Nanobody designs against an Okeania tetratricopeptide repeat protein

The starting design is a 126-residue nanobody (VHH) that sits against the helices of a tetratricopeptide repeat protein from Okeania, using mainly its CDR2 and CDR3 loops. The target sequence may be a single domain of that protein. Every structure and every conclusion about binding here comes from computational prediction, not from measurement.

Target sequence: MAKRLAAPGKVEQGKKLVIEGKINEAISLFKEAQEFLPEIDLDPDTETKETDPAVVAKRLAATGKVE

Starting design: QVQLVESGGGLVQAGDSLRLSCAASGRTSDILSVAWFRQAPGKEREFVAAIIWEYEIPYYADSVRGRFTISKDNAKNTVNLRMNSLKSEDTAIYYCAAVFDTGGRSIFGPHVYDYWGQGTQVTVSS

Residues are numbered sequentially along each chain, not by an antibody scheme. In the binder's CDR2, Ile52 rests on target Ile23, Tyr55 on Ile27, and Ile57 on Ile23, Ala57 and Lys58. Binder Tyr59 hydrogen-bonds to the backbone of target Val18 and packs against Val18, Gly21 and Ala61. In CDR3, Ser106 hydrogen-bonds to the backbone of target Glu20, Ile107 lies against Gly21, and Phe108 covers Glu20 and Gly21. Framework Asp62 forms a salt bridge with target Lys65.

Each variant is made from, and compared with, the best design so far, called the parent.

Variant 1. The short version for Ile57Asn: likely worse binding. In the parent, this CDR2 isoleucine lies against target Ile23, Ala57 and Lys58, and with asparagine the binder has no reliable placement. A polar amide is probably a poor partner for a surface made of two nonpolar side chains and, presumably, the hydrocarbon stem of a lysine. Ile57 stays.

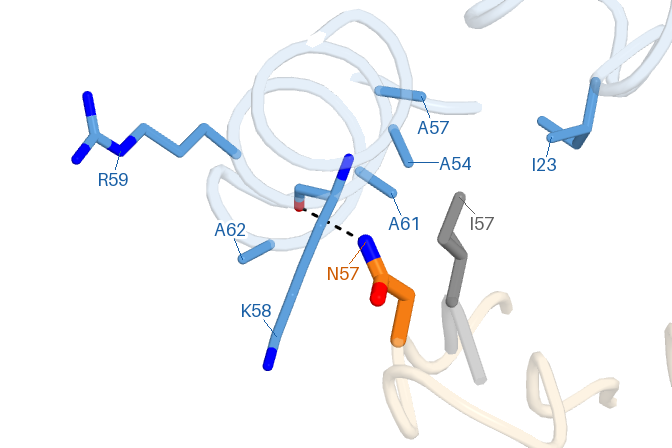
Ile57Asn near target Ile23, Ala57 and Lys58, with the old side chain in gray, the new one in orange and target residues in blue. Dashes in these pictures mark polar contacts in a single prediction; a bond that most other predictions lack is treated as absent in the text.

Variant 2. In the Glu56Asp variant, the binder's predicted hold on the target is stronger. This CDR2 residue only grazes target Lys58, both before and after the replacement. Aspartate keeps the negative charge near the lysine on a shorter, less flexible side chain, but no new contact appears to explain the gain. This variant becomes the parent.

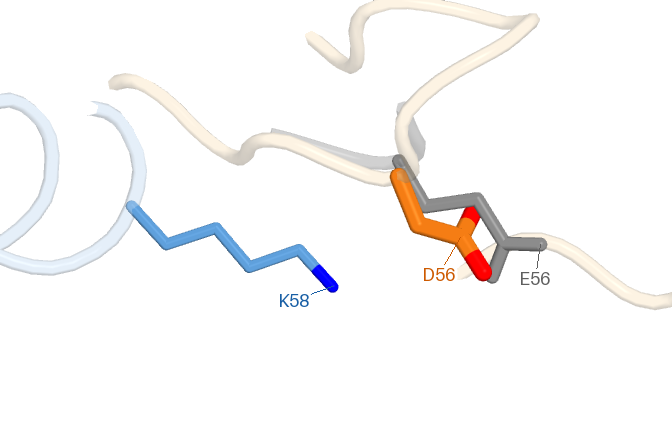
Glu56Asp beside target Lys58.

Variant 3. The Leu32Glu/Tyr55Ser variant probably binds much less strongly. In the parent, CDR1 Leu32 brushes target Ile23 and Asn24, while CDR2 Tyr55 packs against Ile27 and Ala54. The variant finds no convincing pose. It both puts a charge near a nonpolar side chain and removes an aromatic ring from a nonpolar patch, and this comparison cannot separate the two effects. Neither replacement is kept.

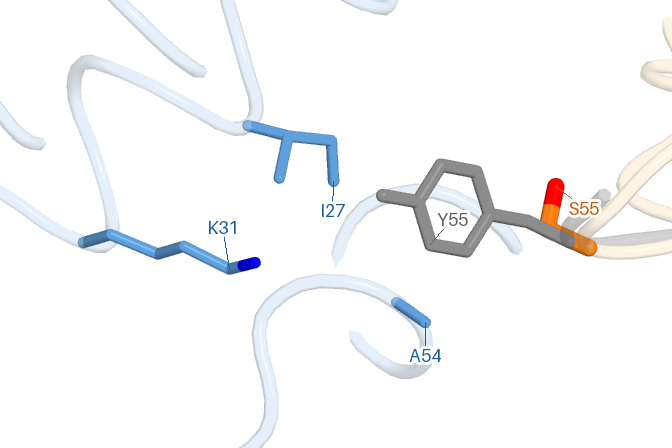
Tyr55Ser near target Ile27, Lys31 and Ala54, with the variant laid onto the parent's pose.

Variant 4. Against the target, the Leu32Asn/Ile57Tyr variant is predicted to perform far worse than the parent. Leu32 has only a glancing contact with target Ile23 and Asn24 to lose, whereas Ile57 is seated among Ile23, Ala57 and Lys58. With both replaced, the complex cannot be modelled with confidence. A tyrosine ring may be too large for the isoleucine's place, though the CDR1 change could also contribute. The parent stands.

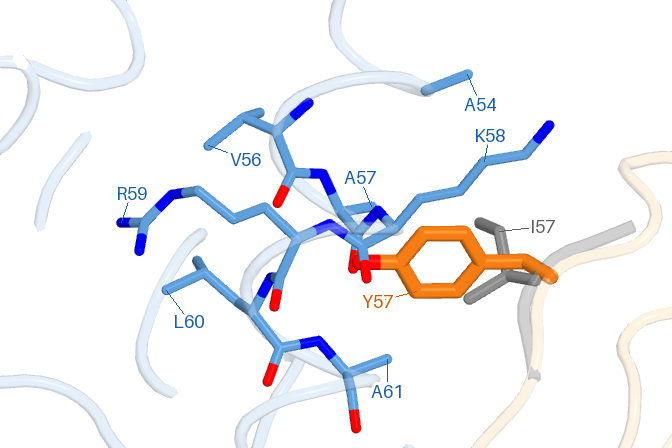
Ile57Tyr near target Ala54, Ala57, Lys58 and Ala61, with the variant superimposed on the parent's pose.

Variant 5. The short version for Tyr55Ser on its own: likely much worse binding. Serine is too short to cover target Ile27 and Ala54 as the tyrosine does, and no dependable pose remains. This replacement alone is enough to produce a loss like that of variant 3, which therefore says little about Leu32Glu. Tyr55 is retained.

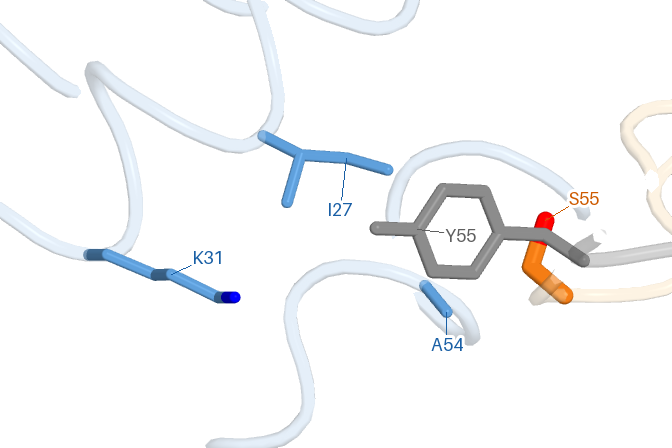
Tyr55Ser with target Ile27, Lys31 and Ala54.

Variant 6. In the Gly104Gln/Ser106Thr variant, the binder's modelled hold on the target is weaker. Both positions are in CDR3. Gln104 skims target Lys22 and Glu25 just as the glycine does. Thr106 packs against Lys22 but lacks serine's hydrogen bond to the Glu20 backbone, perhaps because the added methyl group redirects the hydroxyl. That lost bond is a plausible cause, although neither replacement is tested alone. Both are dropped.

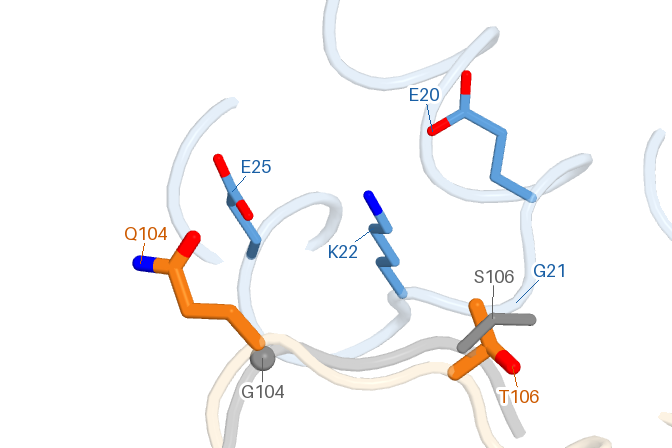
Gly104Gln/Ser106Thr with target Glu20, Gly21, Lys22 and Glu25.

Variant 7. The Tyr55Arg variant probably binds far less strongly. The parent's ring rests on target Ile27 and Ala54, while the arginine variant has no well-defined position on the target. Since a long side chain fares as poorly as a short one, reach alone seems insufficient. A flexible, charged residue probably suits this nonpolar patch badly, and nearby target Lys31 may repel it. The parent is unchanged.

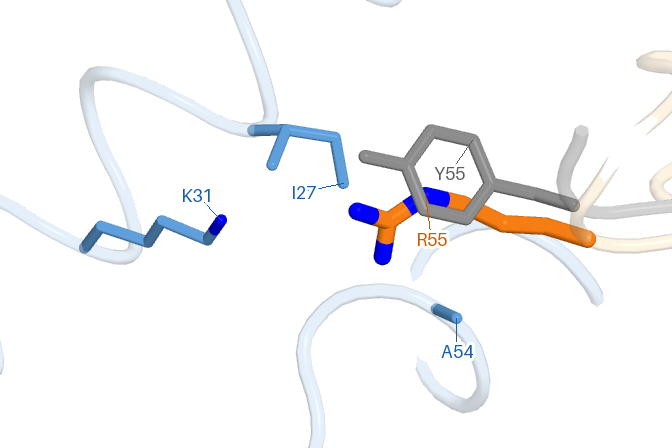
Tyr55Arg near target Ile27, Lys31 and Ala54.

Variant 8. Against the target, the Ser106Asp variant is expected to perform worse than the parent. Aspartate lies against target Gly21 without making the hydrogen bond to the Glu20 backbone, and neighbouring binder Ile107 loses its own packing on Gly21. If serine donates its bond to a backbone carbonyl, a carboxylate cannot substitute, and it also brings negative charge close to a glutamate. Ser106 stays.

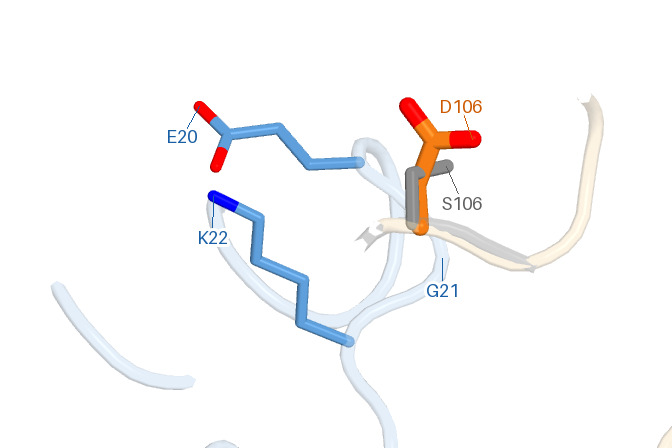
Ser106Asp beside target Glu20, Gly21 and Lys22.

Variant 9. The short version for Tyr55His: likely no change in binding. Histidine packs against target Ile27 and Ala54, the same partners as tyrosine. Set beside the serine and arginine results, this suggests that the site needs a flat aromatic ring, with no particular need for the tyrosine hydroxyl. As there is no gain, the parent keeps Tyr55.

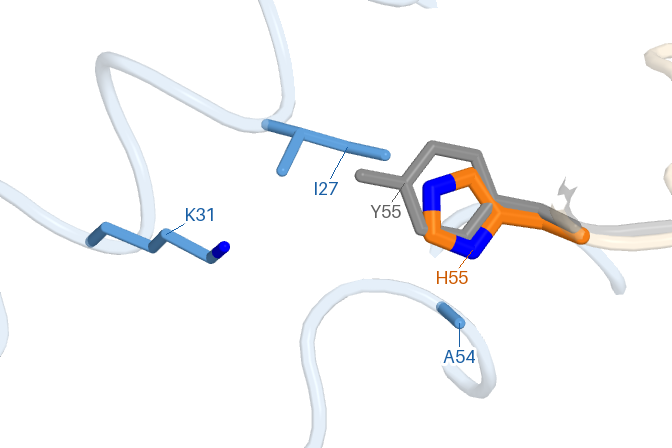
Tyr55His with target Ile27, Lys31 and Ala54.

Variant 10. In the Tyr59Trp variant, the binder's computed hold on the target is far weaker. This CDR2 tyrosine does two jobs, packing against target Val18, Gly21 and Ala61 and hydrogen-bonding to the Val18 backbone. With tryptophan, no credible pose emerges. The larger ring probably fits this space poorly and cannot put a hydrogen-bonding group where the hydroxyl sits. The replacement is discarded.

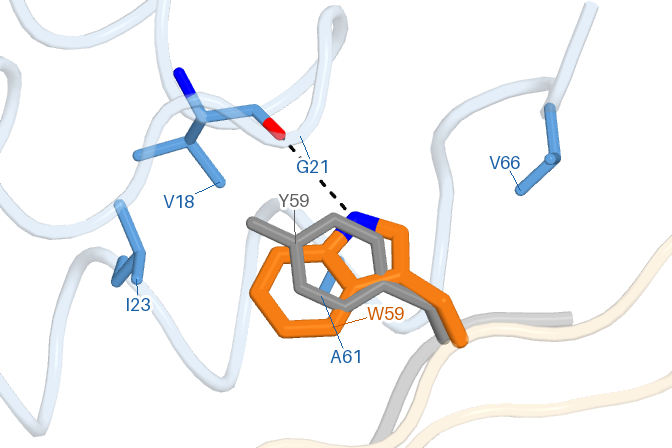
Tyr59Trp among target Val18, Gly21, Ile23 and Ala61.

Variant 11. The Ser106Gly variant probably binds much less strongly. Glycine has no side chain to bond with the backbone of target Glu20, and the binder's placement becomes uncertain. Threonine, aspartate and glycine all give up this bond, which points to it as the common factor. The larger loss here may reflect added flexibility in CDR3. The parent keeps its serine.

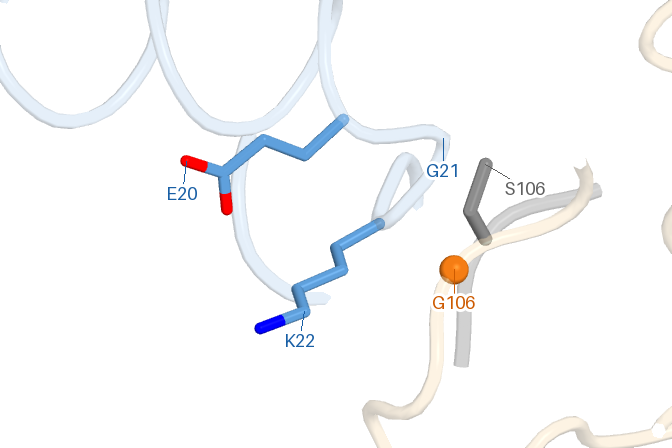
Ser106Gly near target Glu20, Gly21 and Lys22.

Variant 12. Against the target, the Pro58Phe variant is predicted to perform better than the parent. Proline and phenylalanine alike make only marginal contact with target Ala61 and Ala62, so direct packing does not explain the result. Position 58 lies between binder Ile57 and Tyr59, and removing proline's backbone constraint may let those two settle more favorably. The new parent carries Glu56Asp/Pro58Phe.

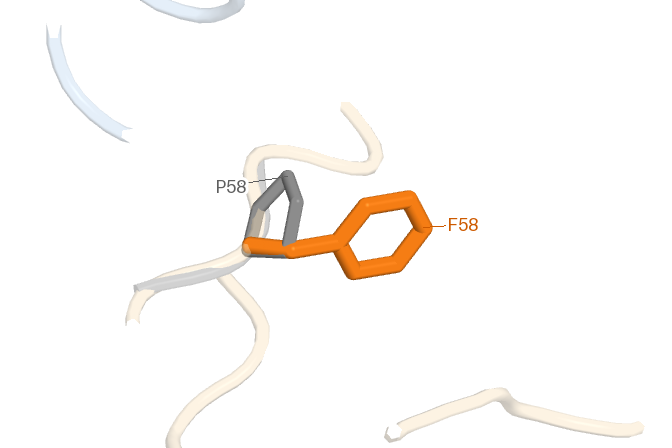
Pro58Phe, with no target residue close enough to be drawn.

Variant 13. The short version for Ile57Leu/Phe108Tyr: likely far worse binding. In the parent, Ile57 meets target Ile23, Ala57 and Lys58, and CDR3 Phe108 lies across Glu20, Gly21 and Val66. Although both replacements are conservative, the variant cannot be placed reliably. Leucine branches differently from isoleucine and tyrosine adds a hydroxyl, so either could upset a close fit. Neither is carried forward.

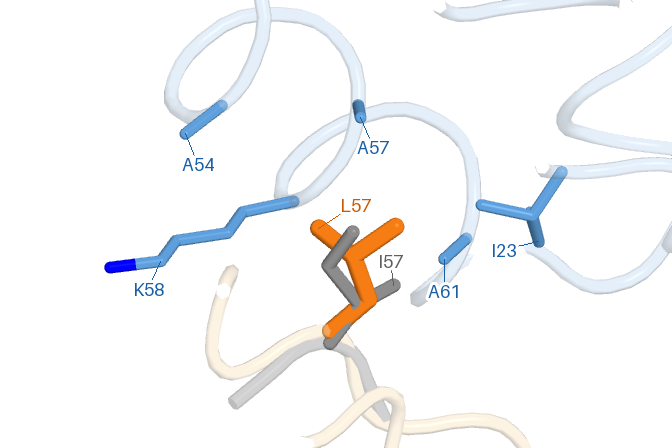
Ile57Leu near target Ile23, Ala54, Ala57, Lys58 and Ala61.

Variant 14. In the Phe108Ala variant, the binder's expected hold on the target is weaker. Alanine still reaches target Val66 but gives up the ring's contacts with Glu20 and Gly21. Elsewhere, binder Tyr59 gains packing on Val66, and binder Asp62 forms the salt bridge with target Lys65 seen in the starting design. These gains apparently do not make up for uncovering the target's loop. Phe108 remains.

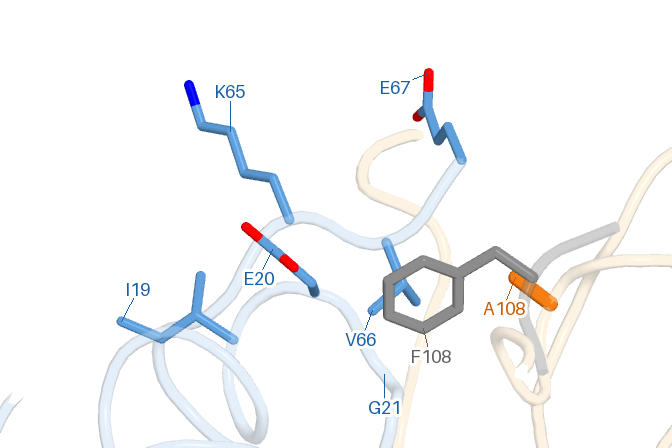
Phe108Ala with target Glu20, Gly21, Lys65 and Val66.

Variant 15. The Ile57Gly/Tyr59Ser variant probably binds far less strongly. It strips away the CDR2 side chains that cover target Ile23, Ala57 and Lys58 on one side and Val18, Gly21 and Ala61 on the other, and no trustworthy pose is left. Serine keeps a hydroxyl but is presumably too short to reach the Val18 backbone. Each replacement's share of the loss is unknown, and both are set aside.

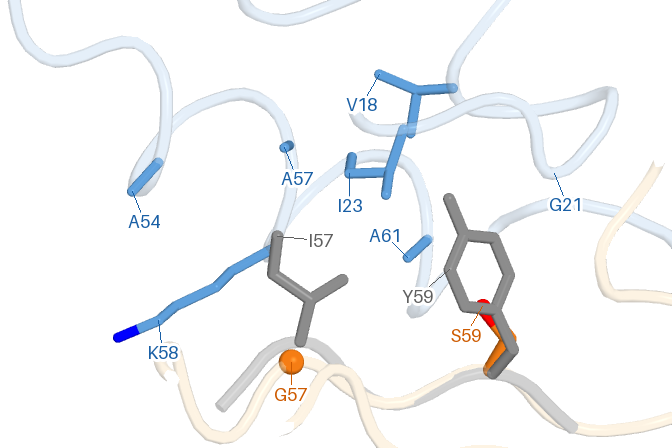
Ile57Gly/Tyr59Ser near target Val18, Ile23, Ala57 and Ala61, with the variant overlaid on the parent's pose.

Variant 16. Against the target, the Leu32Thr/Gly104Asn variant is predicted to perform better than the parent. Thr32 loses leucine's light touch on target Ile23 and Asn24, and Asn104 only grazes Lys22 and Glu25, as glycine does. The new contacts arise elsewhere: binder Thr102 and the backbone of Gly103 hydrogen-bond to target Asn24, and framework Arg65 packs against target Thr63. A smaller residue at 32 may give CDR3 room to approach Asn24, or asparagine may steady the loop, but neither can be credited alone. Both pass into the new parent.

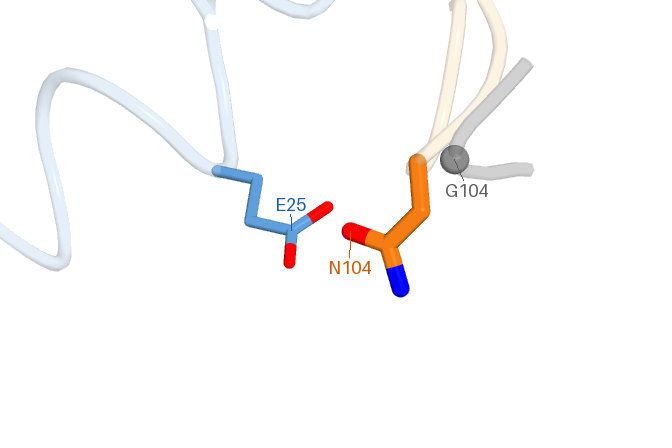
Gly104Asn beside target Glu25.

Variant 17. The short version for Ile52Pro/Ile107Arg: likely much worse binding. In the parent, CDR2 Ile52 rests on target Ile23, while CDR3 Ile107 packs against Gly21 and shares a backbone-to-backbone hydrogen bond with it. The variant has no settled pose. Proline may distort the start of CDR2, and arginine brings a long, charged side chain to a close contact, so either could be responsible. Both isoleucines stay.

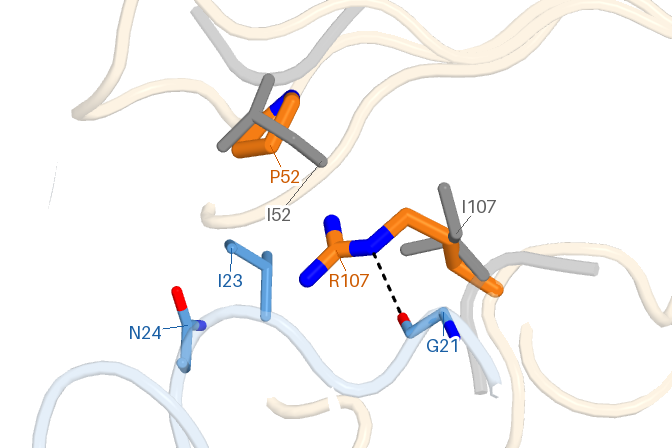
Ile52Pro/Ile107Arg with target Gly21, Ile23 and Asn24.

Variant 18. In the Gly109Glu variant, the binder's predicted hold on the target is essentially unchanged. Neither glycine nor glutamate makes a consistent target contact at this CDR3 position, which probably explains why added size and charge are tolerated right next to Phe108. The parent is retained.

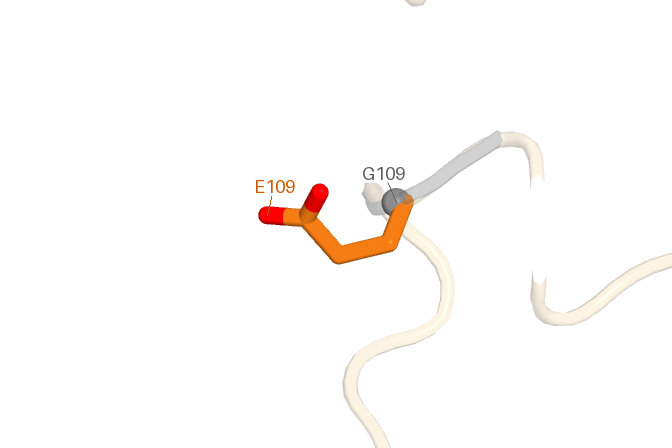
Gly109Glu, with no target residue near enough to appear.

The best design is variant 16, which carries Leu32Thr/Glu56Asp/Pro58Phe/Gly104Asn. It is predicted to bind far better than the starting design, with moderate confidence in the modelled interface.

Final design: QVQLVESGGGLVQAGDSLRLSCAASGRTSDITSVAWFRQAPGKEREFVAAIIWEYDIFYYADSVRGRFTISKDNAKNTVNLRMNSLKSEDTAIYYCAAVFDTGNRSIFGPHVYDYWGQGTQVTVSS

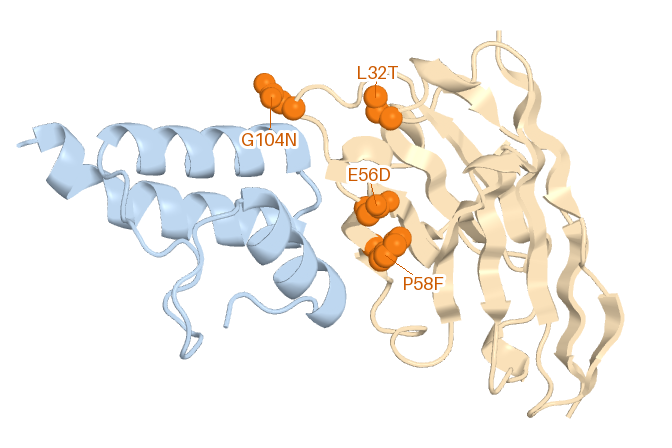
The whole final complex, with the target in pale blue, the binder in pale orange and side chains that differ from the start as orange spheres.

The predictions favor a binder that covers the target's nonpolar helical surface with CDR2. That means isoleucine at 57 against target Ile23, Ala57 and Lys58, an aromatic ring at 55 (tyrosine or histidine) over Ile27 and Ala54, and tyrosine at 59 to combine packing with a hydrogen bond to the Val18 backbone. In CDR3 they favor serine at 106 for its bond to the Glu20 backbone, and phenylalanine at 108 over Glu20 and Gly21. Ile52 and Ile107 also belong to this core, though they are only tested together.

The predicted gains all come from positions at the rim, namely 32, 56, 58 and 104, where the new side chains themselves have little or no target contact. The final model also has hydrogen bonds from binder Thr102 and Gly103 to target Asn24, and from binder Arg65 to the backbone of target Ala62. The starting salt bridge from Asp62 is absent and appears dispensable.

The changes to avoid, on these predictions, are serine or arginine at 55, a polar residue such as asparagine at 57, a bulkier ring at 59, loss of the hydrogen bond at 106 and a small side chain at 108. They favor keeping the core's shapes and backbone hydrogen bonds intact and varying the residues around it.